Editing a minibinder against a PaaI family thioesterase

A glutamate, flanked by a histidine and a methionine on a strand of the target, sits in the middle of this binding site. The target is a PaaI family thioesterase from Gemmiger formicilis, possibly one domain of the full protein, and the binder has 94 residues.

Target sequence: MEYYEALQKLISHDDFTKSLGFTVHEMGKDYVSLEAGVTMEHCNGYGALHGGYLMALADCAAGYAAFTDGRYYVTQSNHMSFLKNVSSGKIFINARVLKRGRLVSVVRVEIFSGEECLLCEGSFNCYCIEPGESGK

Starting binder: SDSDDRTIVLNFTRSDGSTLRLVINLNKKVYYFIDFDANGEVLSESPEVKLEGEDNPSESDLERIYRDVRRRLGGDYPELTLARFARRVRRVLQ

Structure prediction before any mutation:
């Protein structure tokens, strides 16, 4: 629970993150699911969800899942495949830590429309930025 | 378990924008609820209820929690069955 409250404080000081318009759907050790409603402001000029918006949501979810070990992370690298798109409804951004290294944690992210329609998926390398703590 | 704080959070956003939060603390072996209004302000927090399972919630724990969730959700989330609820909890637990 302590990291859940710390996460909410982190979000409250980040205007970019707040502008993405998501809420936390589920959270536990190594796992976060975010929920967002698709609106017109999230769509590109063709009326489909902007790939950059989906990438930003994925980046947040990955960072939050990594944070569940109590350490602060930044994104080192990622790769995403965009498979389908939607222009309305709820989306869910599900992130699960696959591996926790000393400095780099690997996080799998999947974004669904509704319950089961996979929109995109990929992985993130999250780099731990707490150098003041001993070797962990 | 012995070394990690294992807390599971499930949020249920109601049609009026309010939120029911279920918290399951596996280290303390308890669960409880927090209610939030549509503005995100805390309305209330329930007493803690003990879990019977040794490490993870038992099937009887999940049934009890589910009934408590259903009572608190009223008519919201009519599609949430015990099976679907258990699946959500297991998904978070891996």
């Amino acid at each position: 629970m302590e990291y859940y409250e710390a996460l909410q404080k982190l979000i409250s000081h980040d205007d970019f993150t707040k502008s993405l318009g998501f809420t936390v759907h589920e959270m536990g050790k190594d796992y976060v699911s975010l929920e967002a409603g698709v609106t017109m402001e999230h769509c590109n000029g063709y009326g489909a969800l902007h790939g950059g918006y989906l990438m930003a949501l994925a980046d947040c979810a990955a960072g939050y899942a990594a944070f569940t070990d109590g350490r602060y992370y930044v994104t080192q690298s990622n790769h995403m495949s965009f498979l389908k798109n939607v222009s309305s409804g709820k989306i869910f951004i599900n992130a699960r830590v696959l591996k926790r290294g000393r400095l780099v944690s690997v996080v799998r992210v999947e974004i669904f429309s509704g319950e089961e329609c996979l929109l995109c998926e990929g992985s993130f390398n999250c780099y731990c930025i707490e150098p003041g703590e001993s070797g962990k | 378990s012995d070394s990690d704080d294992r807390t599971i959070v499930l949020n249920f956003t109601r049609s009026d924008g309010s939120t029911l939060r279920l918290v399951i603390n596996l280290n303390k072996k308890v669960y409880y609820f927090i209610d939030f209004d549509a503005n995100g302000e805390v309305l209330s927090e329930s007493p803690e209820v003990k879990l019977e399972g040794e490490d993870n919630p038992s099937e009887s724990d999940l049934e009890r929690i589910y009934r408590d969730v259903r009572r608190r959700l009223g008519g919201d989330y009519p599609e949430l069955t015990l099976a679907r609820f258990a699946r959500r909890v297991r998904r978070v637990l891996q």

The glutamate is the target's Glu26. The binder's first strand pairs with the target strand that carries it, while the binder's second helix lies against Glu26 and the target's Tyr31. Every structure and outcome here is computed, and none has been confirmed by experiment. Each step edits the working design, the best binder so far, and is compared with it.

1. If the Arg88Gln + Arg91Ile variant were made, would its grip change? Yes, it is predicted to loosen greatly, with no reliable bound structure. Both arginines sit on the binder's second helix and form salt bridges with target Glu26. Their neutral replacements cannot, which probably explains the loss.

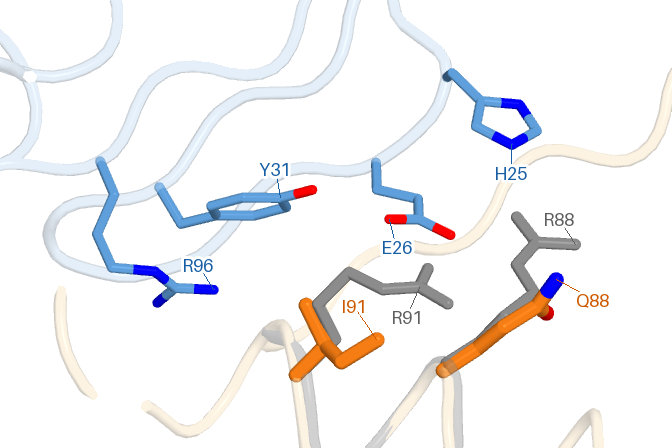
Arg88Gln + Arg91Ile overlaid on the earlier pose near target His25, Glu26, Tyr31 and Arg96, with old side chains gray, new ones orange and target residues blue. These views use one predicted model apiece and draw its polar contacts as dashes; a bond that most other predictions lack is treated as absent in the text.

2. Does Leu10Ala + Arg21Lys + Arg84Glu + Arg88Ile make a better binder? No, a far worse one is predicted, and it finds no dependable position. Leu10 and Arg84 only graze the target, but Arg21 hydrogen-bonds to target Tyr4 and Arg88 pairs with target Glu26. Lost positive charge near Glu26 is a plausible cause, though the edits cannot be separated.

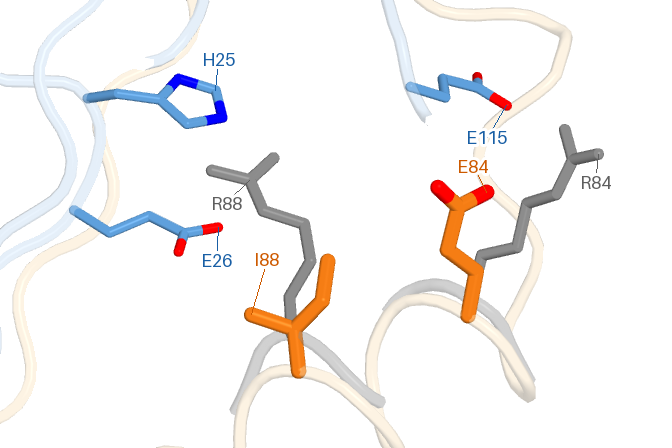
Arg88Ile and Arg84Glu overlaid on the earlier pose near target His25, Glu26 and Glu115.

3. What does Asp5Glu + Thr7Val + Val9Tyr + Arg91Phe do to the interface? Predicted binding suffers badly, and the placement becomes uncertain. Asp5 makes little contact to begin with. Valine lacks the hydroxyl that Thr7 offers to the backbone of target Met1, tyrosine may crowd the spot Val9 fills against target Met1 and Tyr4, and phenylalanine cannot keep Arg91's salt bridge.

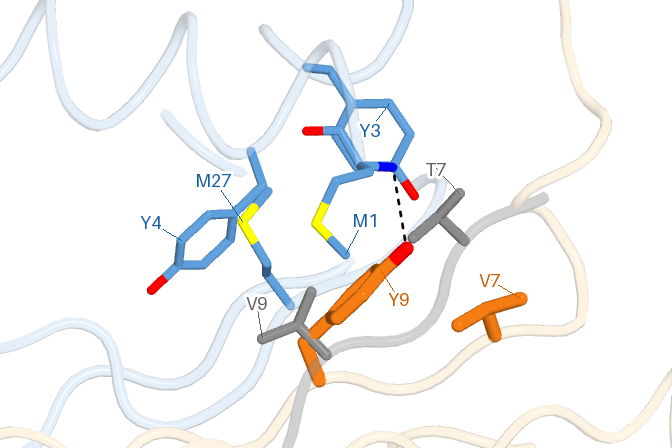
Val9Tyr and Thr7Val near target Met1, Tyr3, Tyr4 and Met27.

4. Does Leu10Pro + Arg21Ala gain or lose affinity? It loses a great deal of predicted affinity, and no convincing complex forms. Proline lacks a backbone NH and may distort the binder strand that pairs with the target. On the next strand, alanine is too short to reach target Tyr4 as Arg21 does.

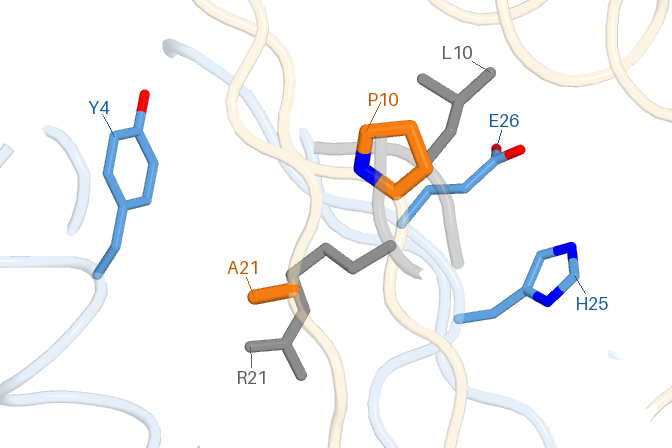
Leu10Pro + Arg21Ala near target Tyr4, His25 and Glu26.

5. How does Tyr32Phe compare with the working design? It matches closely in predicted affinity and is not kept. Tyr32, on the binder's third strand, only brushes target Met1, and phenylalanine makes no lasting contact. The hydroxyl appears dispensable.

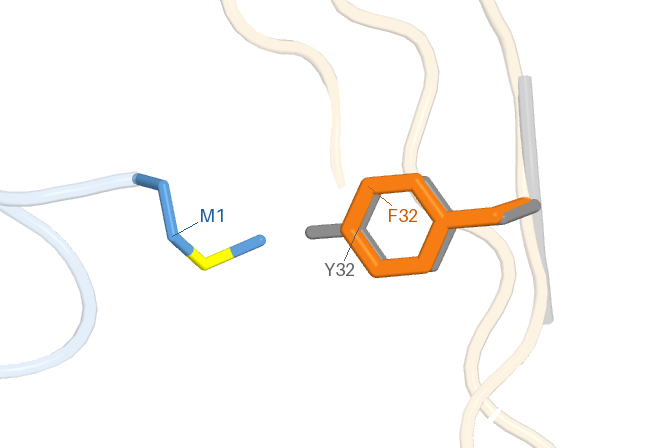
Tyr32Phe near target Met1.

6. Is Val92Glu a good or bad idea for binding? Bad: predicted binding drops steeply, with no trustworthy placement. Val92, on the second helix, rests against target Glu26 and Tyr31. Glutamate probably disrupts this snug contact and brings a negative charge close to Glu26.

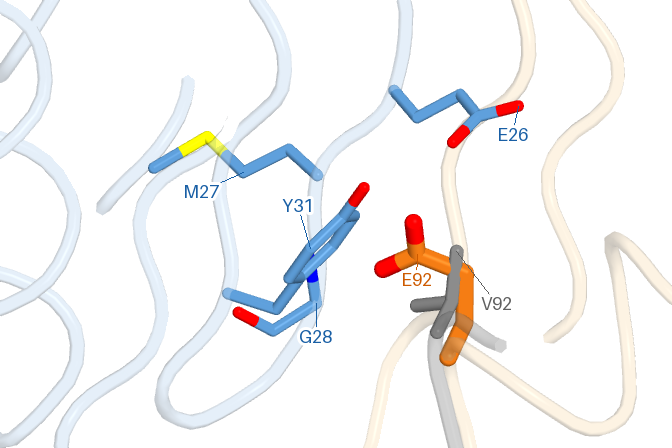
Val92Glu overlaid on the earlier pose near target Glu26, Met27, Gly28 and Tyr31.

7. If the Gln94Ser variant were made, would its grip change? No, its predicted grip stays about the same, so Gln94 remains. The binder's last residue trades packing against target Arg96 for a hydrogen bond to it, apparently an even exchange.

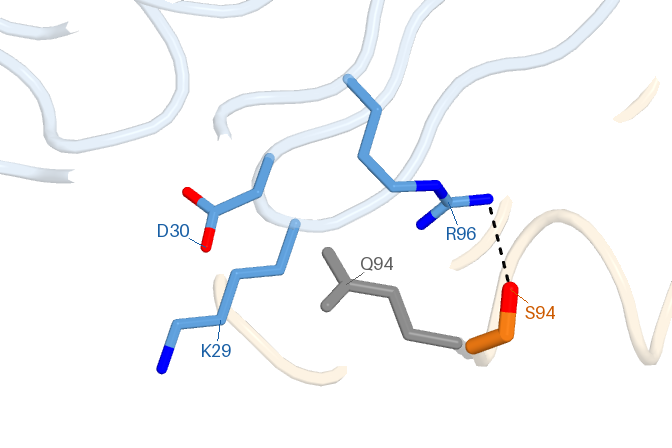
Gln94Ser near target Lys29, Asp30 and Arg96.

8. Does Asn11Asp + Val23Ile + Arg91Lys + Val92Tyr make a better binder? No, the prediction is far worse and gives no reliable complex. Aspartate cannot donate the side-chain hydrogen bond that Asn11 gives to the backbone of target Val24. Isoleucine adds bulk beside target Met1, while lysine and tyrosine reshape the contacts with target Glu26 and Tyr31. Any of these could contribute.

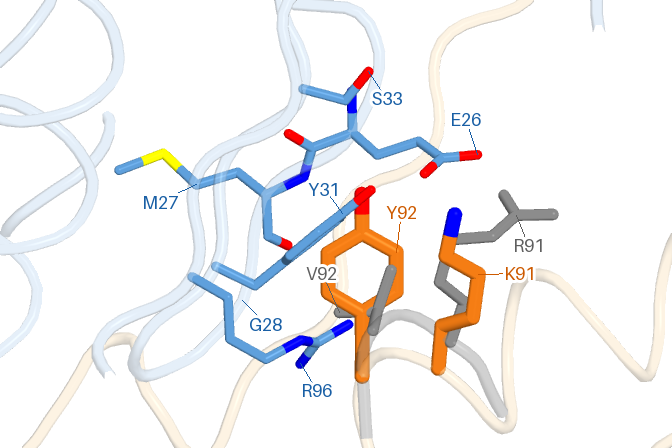
Val92Tyr and Arg91Lys overlaid on the earlier pose near target Glu26, Tyr31 and Arg96.

9. What does Val9Ile + Tyr77Gln do to the interface? Predicted binding benefits, and both edits enter the working design. Ile9 keeps the packing with target Tyr4 and the backbone pairing with target Met27, but leaves target Met1. The binder's Arg88 gains a hydrogen bond to the backbone of target His25, while Asn11 loses its bond to Tyr4. Position 77, in a loop, makes no stable target contact, but neither edit is tested alone.

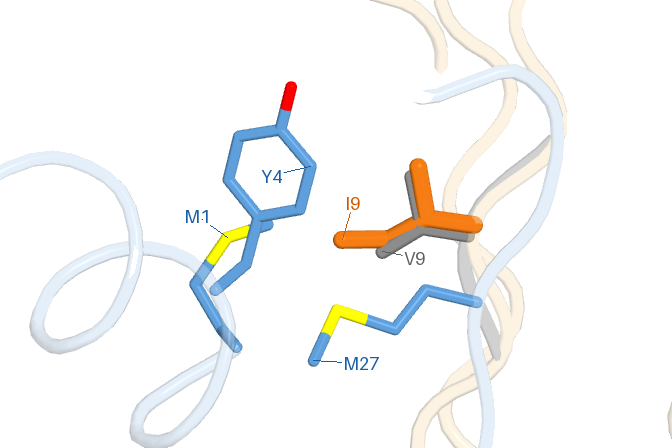
Val9Ile near target Met1, Tyr4 and Met27.

10. Does Arg88Lys gain or lose affinity? It loses predicted affinity, so arginine stays. Lysine preserves the salt bridge with target Glu26 and a hydrogen bond to target His25, but gives up the bond to His25's backbone and the packing against both residues. Arginine's broad, flat guanidinium group seems to supply more than charge.

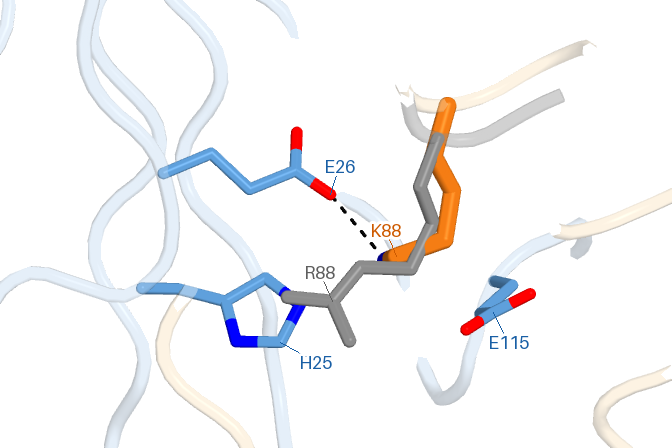
Arg88Lys near target His25, Glu26 and Glu115.

11. How does Asp2Asn compare with the working design? Predicted affinity is much the same, and the edit is set aside. It removes a negative charge from the binder's opening loop, but neither residue holds a contact with the target.

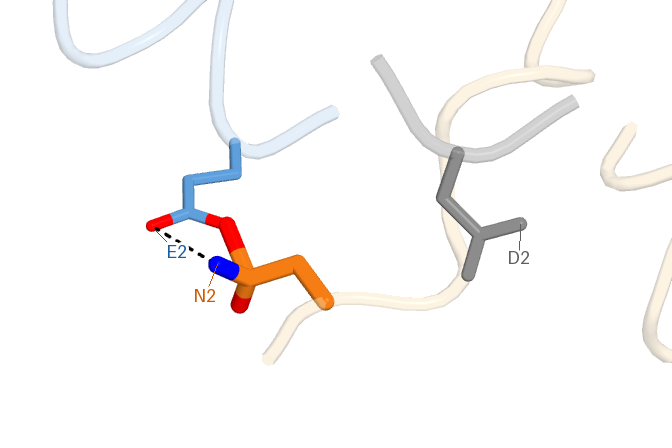
Asp2Asn near target Glu2, with the old binder overlaid on the new pose.

12. Is Asp2Asn + Gly74Glu a good or bad idea for binding? Neither, as predicted binding holds steady, and the pair is dropped. Both positions lie in binder loops with no persistent target contact before or after.

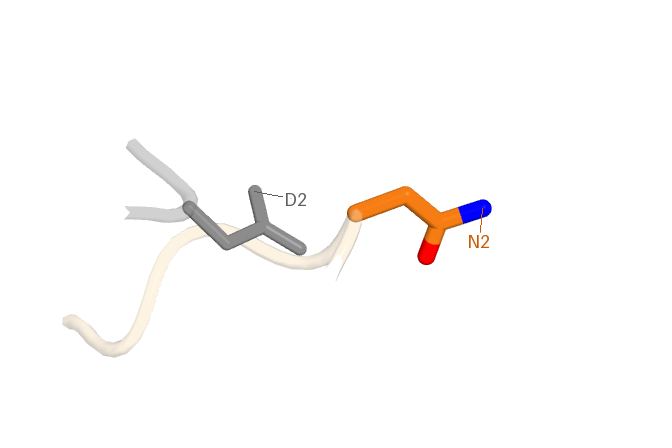
Asp2Asn with the old binder overlaid on the new pose and no target residue close enough to draw.

13. If the Asp2Asn + Asp35Ala variant were made, would its grip change? No, its predicted grip is about the same, and it is not adopted. Position 35, on the third strand, engages the target no more than position 2 does. Removing negative charge at these spots seems to achieve little.

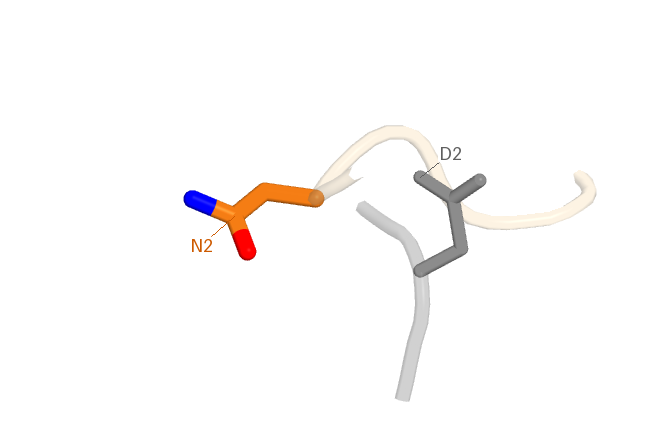
Asp2Asn in the new pose with the old binder superimposed, and no target residue near enough to show.

14. Does Ile9Val + Asn11Asp + Arg21Leu + Arg91Gln make a better binder? No, a far worse one is predicted, without a dependable bound structure. Valine already works at position 9 in the starting binder, so suspicion falls on the other edits. They remove side-chain groups that bond to target Val24, Tyr4 and Glu26, respectively.

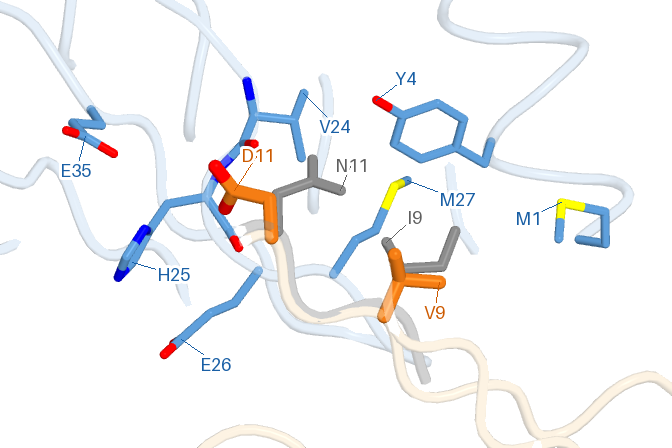
Ile9Val and Asn11Asp overlaid on the earlier pose near target Tyr4, Val24, His25 and Met27.

15. What does Leu43Val do to the interface? Predicted binding holds, and Leu43 stays. This position on the binder's fourth strand has no regular contact with the target, with either side chain.

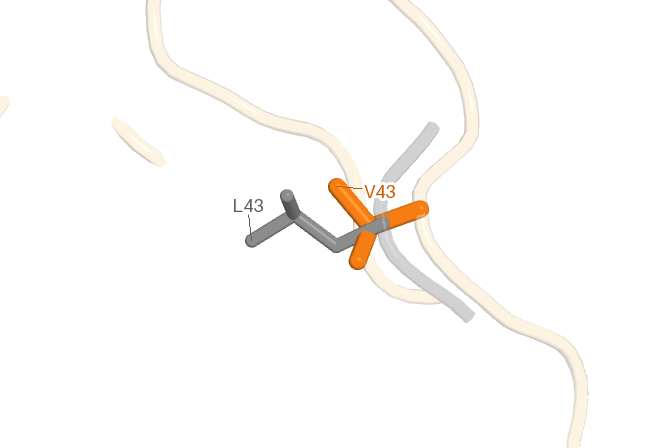
Leu43Val, with no target residue close enough to draw.

16. Does Leu10Tyr + Arg91Ala gain or lose affinity? Its predicted affinity falls sharply, and its position on the target is uncertain. Alanine cannot reproduce Arg91's salt bridge with target Glu26 or its packing against target Tyr31. That fits the earlier losses involving position 91, though the bulkier Tyr10 beside target His25 and Glu26 may share the blame.

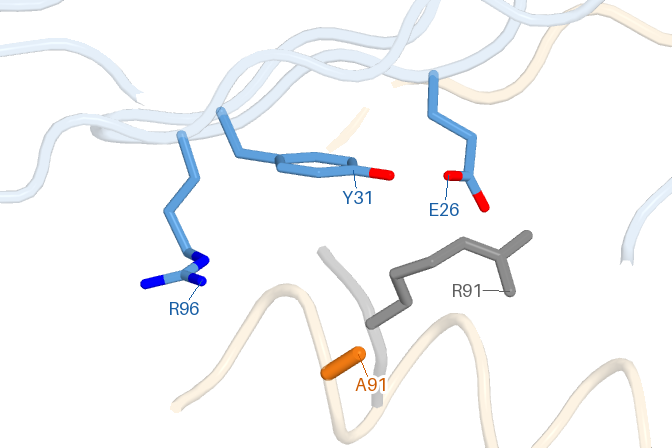
Arg91Ala near target Glu26, Tyr31 and Arg96.

17. How does Asp2Asn + Ser3Ala + Asn25Asp + Phe36Val compare with the working design? It comes out ahead in predicted affinity, and all four edits carry forward. The binder's opening loop now settles onto the target: Asn2 lies against target Glu2, Tyr3 and Gly70, and Ala3's backbone hydrogen-bonds to target Lys29. Ile9 regains target Met1, and Asn11 bonds to target Tyr4 again. Binder positions 25 and 36 make no firm target contact. Since Asp2Asn alone changes little, the gain presumably needs at least one companion edit.

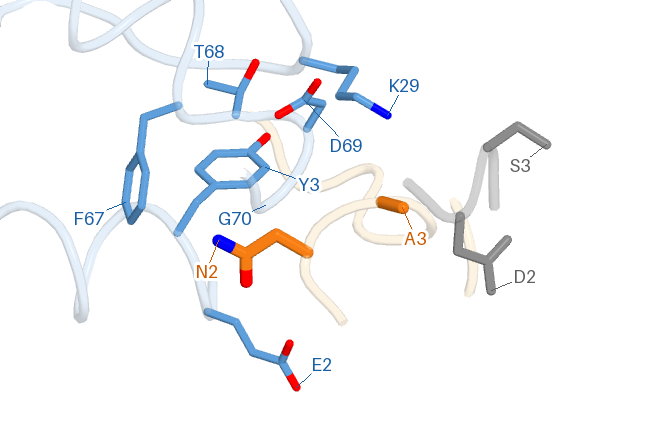
Asp2Asn and Ser3Ala near target Glu2, Tyr3, Lys29 and Gly70, with the old binder overlaid on the new pose.

18. Is Ile9Leu + Asn11Ser a good or bad idea for binding? Neither: predicted binding barely moves, so the working design stands. Leucine keeps isoleucine's contacts. Serine loses the bond to target Tyr4, but still bonds to the backbone of target Val24 and now rests against target His25. A small, neutral hydrogen-bond donor seems sufficient at position 11.

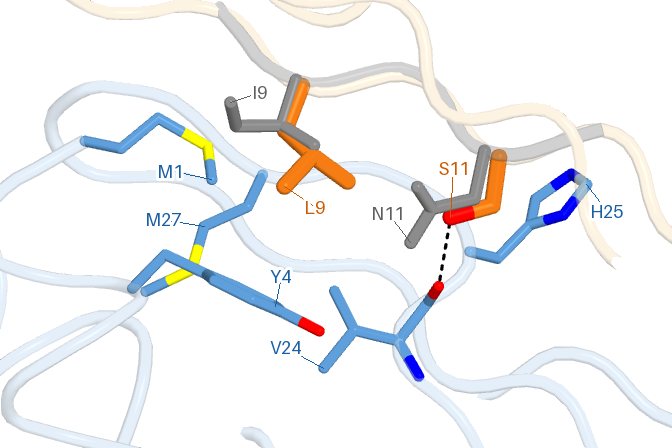
Ile9Leu + Asn11Ser near target Met1, Tyr4, Val24, His25 and Met27.

19. If the Ile9Asn variant were made, would its grip change? Yes, it is predicted to tighten, and the edit is kept. Asn9 preserves the strand pairing and the packing with target Tyr4, and its side chain now lies against target Met27 and hydrogen-bonds to that residue's backbone. The binder's Arg21 gains a salt bridge with target Glu5. These additions apparently outweigh the contacts that binder positions 5, 7 and 9 lose with target Met1.

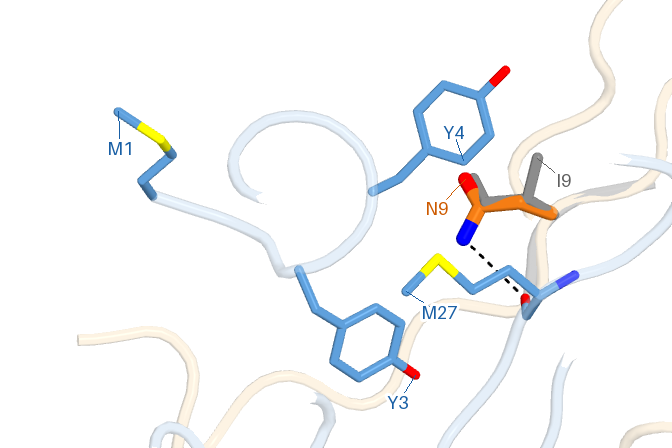
Ile9Asn near target Met1, Tyr3, Tyr4 and Met27.

The best design overall is the one from step 19, with a confidently modelled interface and far better predicted binding than the start. It differs from the start by Asp2Asn + Ser3Ala + Val9Asn + Asn25Asp + Phe36Val + Tyr77Gln.

Final binder: SNADDRTINLNFTRSDGSTLRLVIDLNKKVYYFIDVDANGEVLSESPEVKLEGEDNPSESDLERIYRDVRRRLGGDQPELTLARFARRVRRVLQ

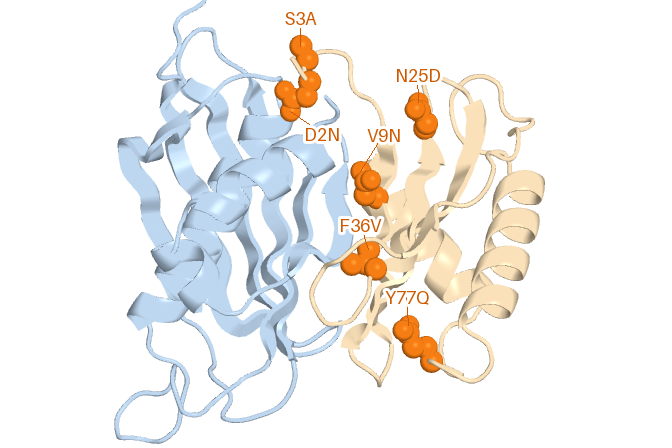
The final complex, with the target pale blue, the binder pale orange and side chains that differ from the start as orange spheres.

For this target, the predictions favor a binder that pairs a strand with target His25 to Met27 and meets target Glu26 with positive charge. On the binder's helix, they favor arginine over lysine at 88, arginine at 91 and a compact nonpolar residue such as valine at 92. Every variant that replaces Arg91 fares badly, as does every one that replaces Arg21 beside target Tyr4, although neither is changed alone.

On the pairing strand, they favor neutral side chains that can bond to the target's backbone: asparagine at 9, where valine, isoleucine and leucine also serve, and asparagine or serine at 11. An opening loop that reaches target Glu2, Tyr3 and Lys29 may add support. They argue against glutamate at 92 and, less directly, against aspartate at 11, proline at 10 and large aromatic residues at 9 or 92.